A binder for this site on a bacterial MoaD/ThiS family protein must solve two chemical problems at once. It has to cover a patch of methionine, tyrosine, leucine and proline, while accommodating the charged side chains and backbone groups nearby, which are costly to bury without partners.

Target sequence: MSWFGKRAPTIAVHVLIRGRIGEGWYDVDRTVKLAPGTTLAQLIADGERLGLPLATAVADSPHLAHTLMWNGERCPVDEHGARVLADGDELYLLAPLAGG

The starting design is a helical minibinder of 94 residues: MSRRRILYLAKYIANMLEWVREQARSNIELYRAFLSDEEDVRRFRRGLKEYARELLAELEGSGDPEDRALRAFVLYVKDYVDEVVDDIERIMRQ

All structures and binding effects here are computed rather than measured. Each variant adds mutations to the template, meaning the best design so far. Mutated residues always belong to the binder, and the partners they touch belong to the target.

## Variant 1

Problem: Binder Leu9 rests on target Tyr92 and Leu94, Tyr12 hydrogen-bonds to Thr67 and the Leu94 backbone, and Phe34 covers His63, Pro96 and Leu97. Does Leu9Ala/Tyr12Phe/Phe34Asp strengthen predicted binding?

Solution: No, predicted binding is far weaker, with no reliable placement on the target. A shortened side chain, a missing hydroxyl and a charge beside nonpolar residues could each contribute.

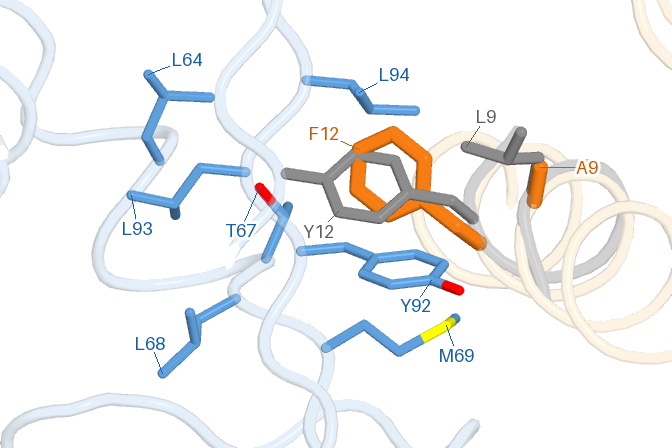
Tyr12Phe and Leu9Ala laid onto the template's pose, with old side chains gray, new ones orange, and target residues including Thr67, Tyr92 and Leu94 blue. Each close-up shows one of several predicted models, with close polar atoms joined by dashes; the discussion ignores those that don't recur across predictions.

## Variant 2

Problem: On binder helix 1, Arg5 forms a salt bridge with target Asp29 and touches Tyr92. On helix 3, Tyr51 hydrogen-bonds to the Ala95 backbone. Is Arg5Val/Tyr51Leu a gain, a loss or neutral?

Solution: A large predicted loss, leaving the bound arrangement uncertain. Neither new side chain can make those polar interactions, which may be the cause.

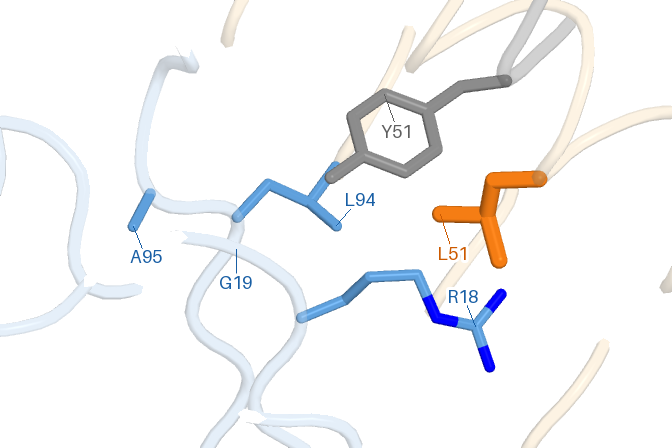
Tyr51Leu beside target Arg18, Gly19, Leu94 and Ala95.

## Variant 3

Problem: Binder Arg5 and Glu54 pair with target Asp29 and Arg18 respectively, while Phe44 lies against Pro96 and Leu97. Does Arg5His/Phe44Ile/Glu54Asp tend to improve or spoil binding?

Solution: It is predicted to spoil binding badly, and no convincing complex emerges. Histidine is mostly uncharged and aspartate is shorter than glutamate, so both salt bridges may suffer alongside the lost ring packing.

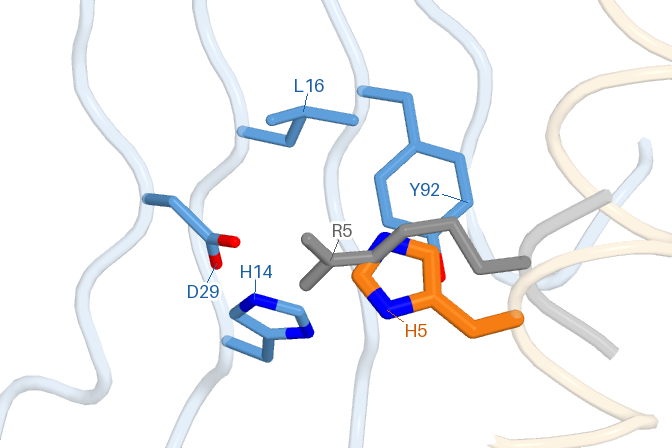
Arg5His near target His14, Leu16, Asp29 and Tyr92.

## Variant 4

Problem: Binder Arg4 pairs with target Glu90, Tyr12 sits among Thr67, Met69 and Leu94, and Phe44 covers Pro96 and Leu97. Would skipping Arg4Met/Tyr12Glu/Phe44Ala mean missing a better binder?

Solution: No, predicted binding declines steeply, without a trustworthy pose. Burying glutamate in a largely nonpolar patch is probably costly, though a salt bridge and two rings also disappear.

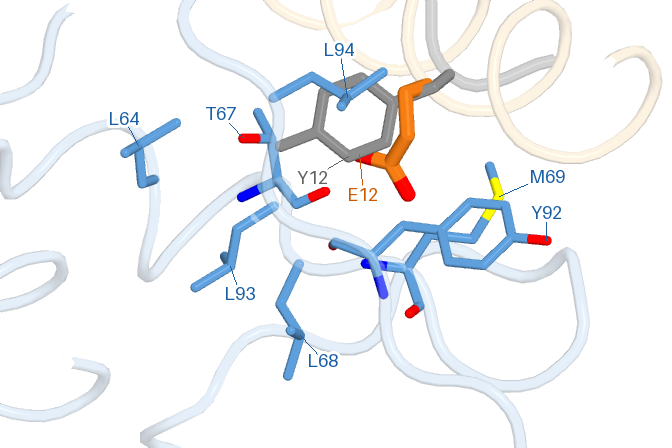
Tyr12Glu laid onto the template's pose, near target Thr67, Met69 and Leu94.

## Variant 5

Problem: Binder Arg4 and Arg5 pair with target Glu90 and Asp29, and Asn15 touches Arg74. Is binding lower or higher after Arg4Val/Arg5Pro/Asn15Asp?

Solution: Much lower in the prediction, with no dependable contacts to inspect. Two acidic target residues lose their partners, and proline, which lacks a backbone NH, may also disturb helix 1.

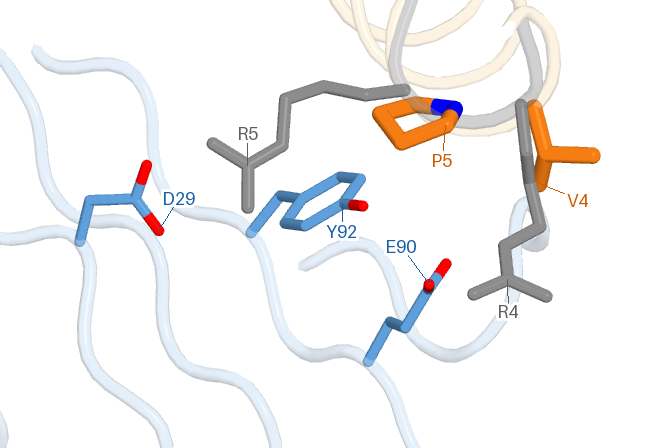
Arg5Pro and Arg4Val near target Asp29, Glu90 and Tyr92.

## Variant 6

Problem: On binder helix 3, Phe44 contacts target Pro96 and Leu97, and Glu54 pairs with Arg18. Does Phe44Ile/Glu54Met strengthen the binder's hold?

Solution: No, the modelled hold is far weaker and its geometry unclear. Phe44Ile is shared with variant 3, but both variants also alter Glu54, so either the ring or the salt bridge could matter.

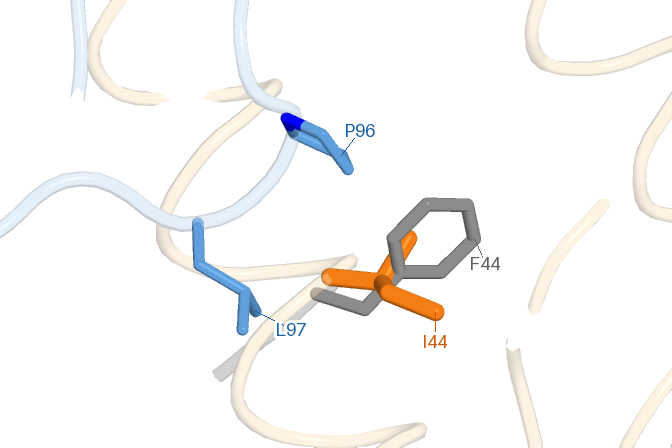
Phe44Ile beside target Pro96 and Leu97.

## Variant 7

Problem: Binder Trp19 leans on the target's helical His63, His66 and Thr67, while Tyr51 bonds to the Ala95 backbone. Label Trp19His/Tyr51Gln as gain, loss or neutral.

Solution: Loss, by a wide predicted margin, with no settled pose. The smaller, more polar replacements probably cover less of the target.

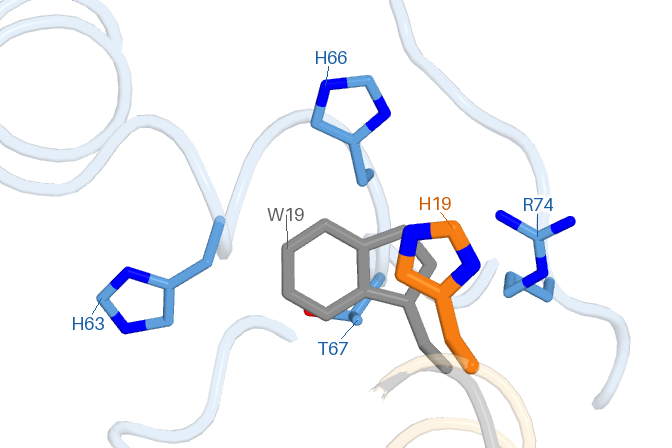
Trp19His laid onto the template's pose, near target His63, His66 and Thr67.

## Variant 8

Problem: Binder Tyr12 hydrogen-bonds to target Thr67 and to the backbones of Thr67 and Leu94. Leu30, on helix 2, only grazes His66, as Arg46 does Ala98. Does Tyr12Trp/Leu30Phe/Arg46Glu improve or spoil binding?

Solution: It greatly improves predicted binding and becomes the template. Trp12 gives up those hydrogen bonds but spreads across target Met69, Leu94, Ala95 and Pro96. Phe30 meets Pro62, while Glu46 stays marginal. Broader nonpolar packing is a plausible reason, though this variant alone cannot assign credit.

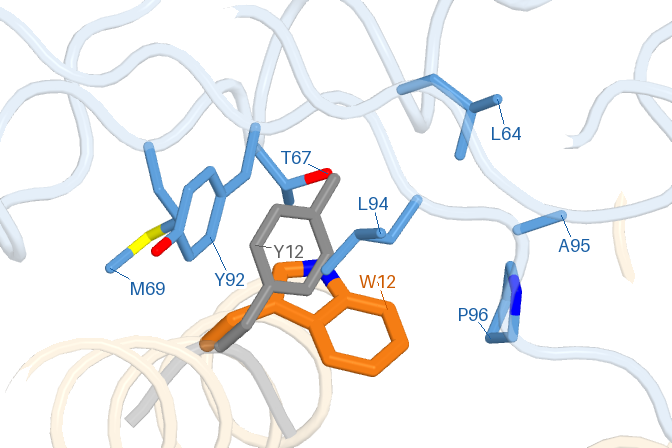
Tyr12Trp among target Thr67, Met69, Leu94, Ala95 and Pro96.

## Variant 9

Problem: Binder Arg5 still forms its salt bridge with target Asp29. Would leaving out Arg5Lys mean missing a better binder?

Solution: No, computed binding falls sharply. Yet Lys5 keeps the salt bridge and adds packing against target Leu16 and Tyr92, so the contacts do not explain the result.

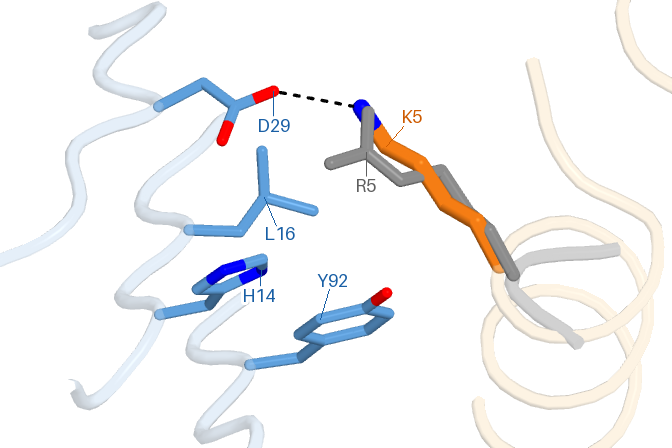
Arg5Lys near target Leu16, Asp29 and Tyr92.

## Variant 10

Problem: Binder Trp12 covers target Met69, Leu94, Ala95 and Pro96. Is binding lower or higher after Trp12Tyr?

Solution: Predicted binding is far lower. Tyrosine recovers its hydrogen bonds but no longer reaches Ala95 and Pro96. This reversal isolates position 12 and suggests that, in this template, the larger ring is worth more than those bonds.

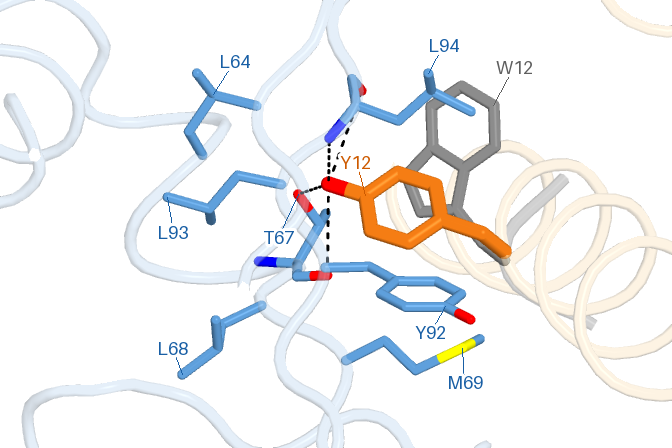
Trp12Tyr among target Thr67, Met69, Tyr92 and Leu94.

## Variant 11

Problem: Binder Arg43 shares a backbone-to-backbone hydrogen bond with target Ala98, and Leu48 touches Pro96. Does Arg43Ala/Leu48Phe strengthen binding?

Solution: No, it is expected to be much weaker, and the binder cannot be placed reliably. Phenylalanine may crowd the target loop, or losing arginine may shift helix 3.

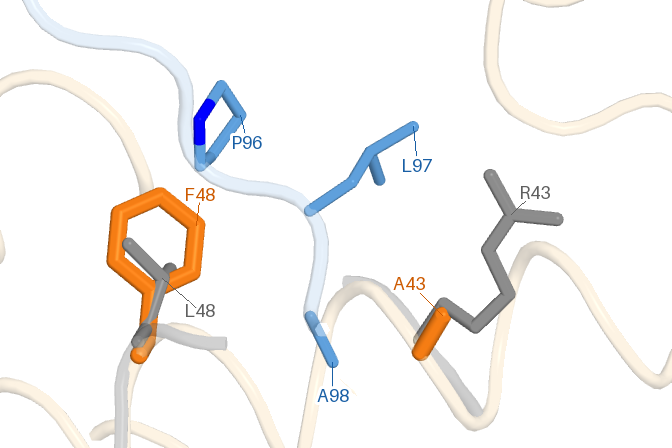
Arg43Ala and Leu48Phe laid onto the template's pose, beside target Pro96, Leu97 and Ala98.

## Variant 12

Problem: Binder Trp12 spans the target surface between Met69 and Pro96. Is Trp12Phe a gain, a loss or neutral?

Solution: A large computed loss, with no clear docking. Phenylalanine is smaller and has no side-chain hydrogen-bond donor, so an aromatic ring alone seems insufficient here.

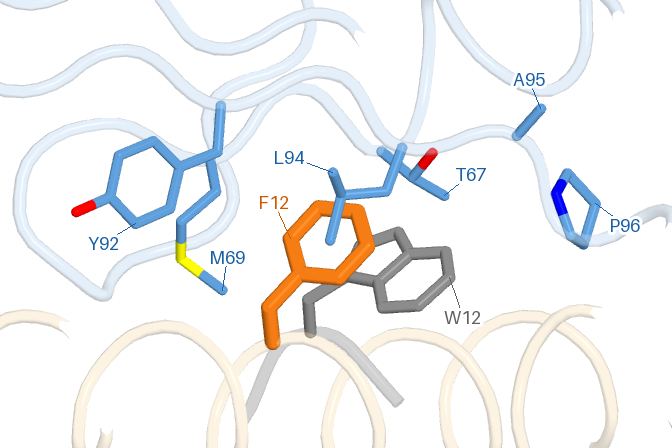
Trp12Phe near target Met69, Leu94, Ala95 and Pro96.

## Variant 13

Problem: Binder Arg5 pairs with target Asp29, and Leu9, a helical turn away, rests on Tyr92 and Leu94. Does Arg5Lys/Leu9Ile tend to improve or spoil binding?

Solution: It improves predicted binding, and both mutations enter the template. Lys5 keeps the salt bridge and touches Leu16 and Tyr92, while Ile9 rests on Tyr92. Binder Trp12 and Gly47 gain hydrogen bonds to target Thr67 and Leu97 respectively, though binder Met16 leaves Pro96. Only Ile9 separates this from variant 9, so it makes the difference alongside lysine, perhaps because its branching reseats the helix.

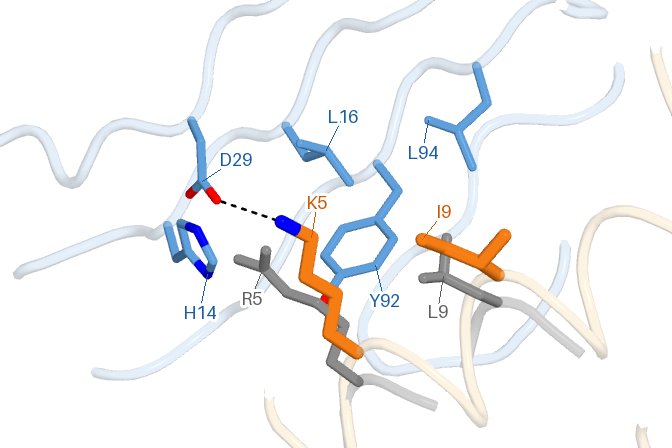
Arg5Lys and Leu9Ile near target Leu16, Asp29, Tyr92 and Leu94.

## Variant 14

Problem: Binder Asn15 touches Arg74 in a target loop. Would dropping Asn15Val mean missing a better binder?

Solution: Yes, it is predicted to bind better and becomes the template. Val15 contacts target Thr67 and Met69 as well as Arg74. Binder Ile9 also reaches target Leu16, although Trp12 loses its bond to Thr67. Valine's methyl groups probably extend the nonpolar interface.

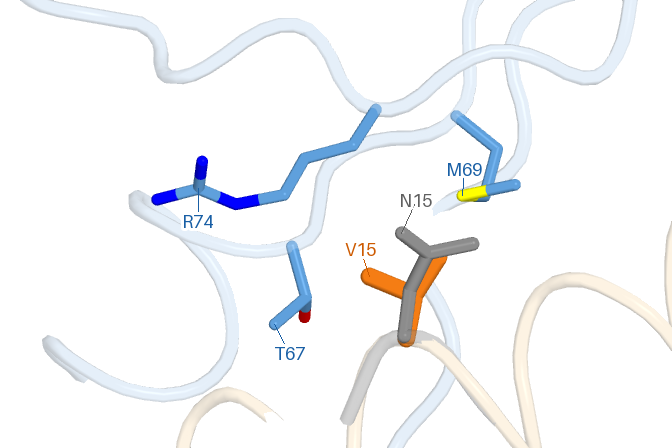
Asn15Val beside target Thr67, Met69 and Arg74.

## Variant 15

Problem: Binder Trp12 covers its patch and now bonds to the target Leu94 backbone. Val15 touches Thr67, Met69 and Arg74, while Glu50 has no lasting partner. Is binding lower or higher after Trp12Tyr/Val15Ser/Glu50Ala?

Solution: Neither; the prediction is essentially unchanged, and the template stays. Tyr12 keeps the backbone bond but covers less, and Ser15 hardly reaches the target. New contacts from binder Met16 to Pro96 and from Arg43 to Leu97 and Ala98 may compensate. Set beside variant 10, this suggests that tyrosine's cost depends on its surroundings.

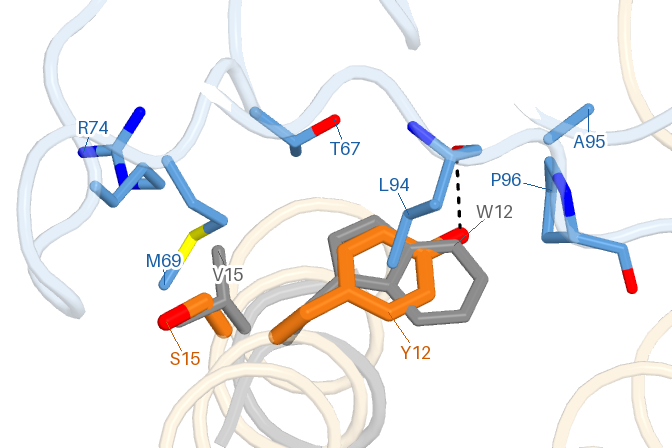
Trp12Tyr and Val15Ser near target Thr67, Met69, Arg74 and Leu94.

## Variant 16

Problem: Binder Tyr8 lies against target Asn71, Gly72, Glu90 and Tyr92. Does Tyr8Arg strengthen the binder's hold?

Solution: No, modelled binding stays roughly where it is, and Tyr8 remains. Arg8 keeps much of the packing, bonds to the Asn71 backbone and forms a salt bridge with Glu90. The cost of dehydrating and ordering arginine may cancel these additions.

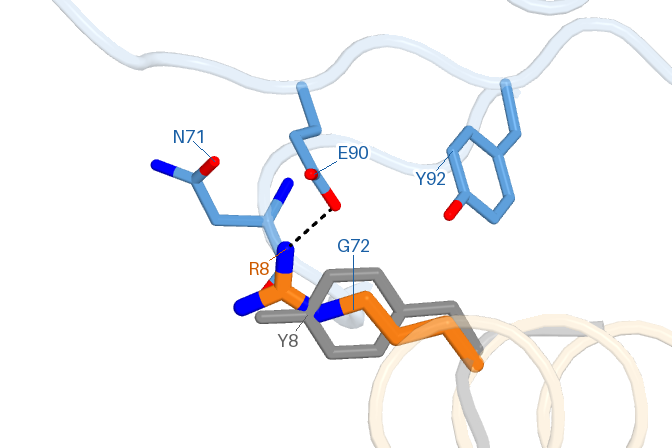
Tyr8Arg beside target Asn71, Gly72, Glu90 and Tyr92.

## Variant 17

Problem: Binder Lys5 pairs with target Asp29 and touches Leu16 and Tyr92. Lys11 pairs with Glu73 and bonds to the Gly72 backbone. Label Lys5Gln/Lys11Leu as gain, loss or neutral.

Solution: A predicted loss. Both replacements merely brush the target, and binder Tyr51 stops packing against Arg18. The missing salt bridges are the likely cause, in unknown shares.

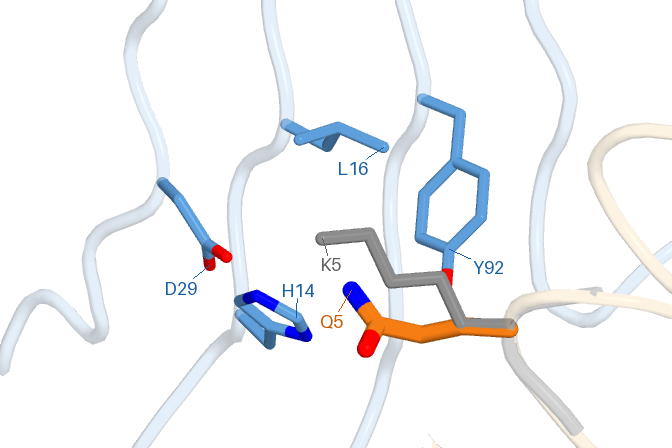
Lys5Gln near target His14, Leu16, Asp29 and Tyr92.

## Variant 18

Problem: Binder Tyr8 contacts target Asn71, Gly72, Glu90 and Tyr92, while Lys11 holds Gly72 and Glu73. Does Tyr8His/Lys11Gly improve or spoil binding?

Solution: It severely spoils predicted binding. His8 retains most packing and hydrogen-bonds to Glu90, but Gly11 loses both polar interactions. Glycine may also loosen the helix, making it the likelier cause, though it is not tested alone.

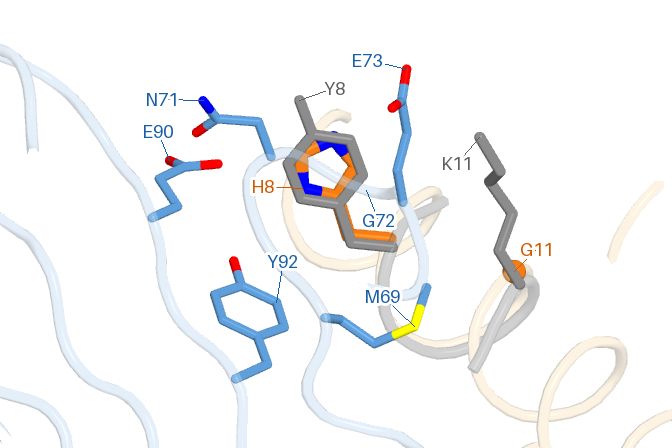
Tyr8His and Lys11Gly near target Asn71, Gly72, Glu73 and Glu90.

## Variant 19

Problem: Binder Tyr8 meets target Asn71, Gly72, Glu90 and Tyr92, Arg43 skims Leu97, and Leu48 rests on Pro96. Would omitting Tyr8Ser/Arg43Asp/Leu48Met mean missing a better binder?

Solution: No, it is predicted to bind about the same, so the template stands. Ser8 touches only Tyr92, Asp43 meets Gly99, and Met48 preserves the Pro96 contact. The ring at position 8 appears dispensable, unless the other mutations offset its loss.

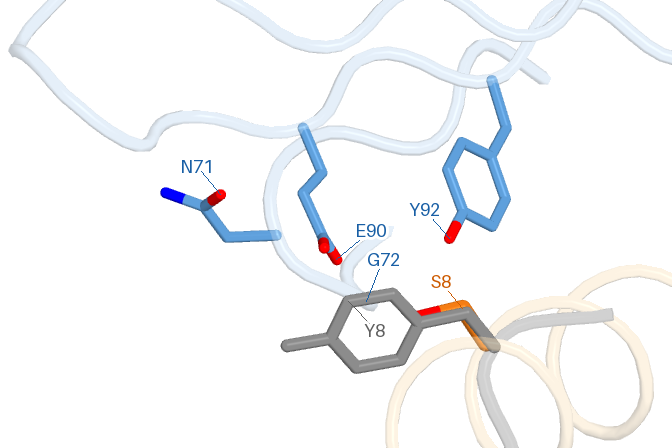
Tyr8Ser beside target Asn71, Gly72, Glu90 and Tyr92.

## What the target wants

The best design is variant 14, predicted to bind far better than the start, with a confidently modelled interface. It carries Arg5Lys/Leu9Ile/Tyr12Trp/Asn15Val/Leu30Phe/Arg46Glu.

Final sequence: MSRRKILYIAKWIAVMLEWVREQARSNIEFYRAFLSDEEDVRRFREGLKEYARELLAELEGSGDPEDRALRAFVLYVKDYVDEVVDDIERIMRQ

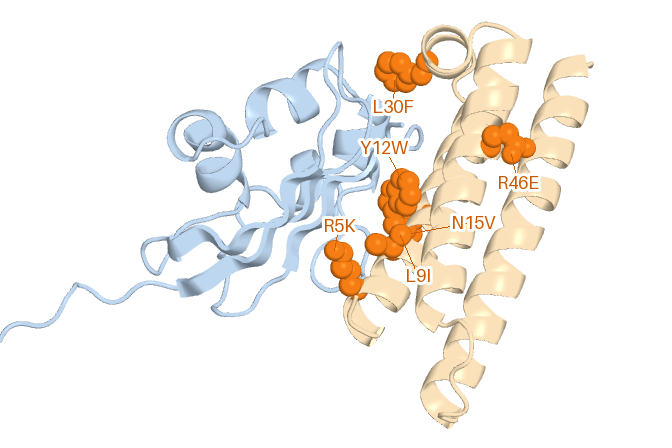
The final complex, with the target pale blue, the binder pale orange and side chains that differ from the start as orange spheres.

The predictions favor a nonpolar face on binder helix 1: tryptophan at 12 over target Met69, Leu94 and Pro96, valine at 15 beside Thr67 and Met69, and isoleucine at 9 against the target's strands. Around it, they favor positive side chains at 4, 5 and 11, facing target Glu90, Asp29 and Glu73, with Lys5 favored only together with Ile9. Position 8 appears tolerant.

Binder Trp19 and Phe34 cover target His63, Phe44 and Leu48 cover Pro96, and Tyr51 and Glu54 supply polar partners for Arg18. The predictions favor keeping these, although the evidence, as for the positive charges, comes from combined mutations.

They disfavor phenylalanine at 12, and variants that put acids against the nonpolar patch, strip away the salt bridges, or introduce proline or glycine into helix 1. Extra hydrogen bonds alone do not ensure better predicted binding.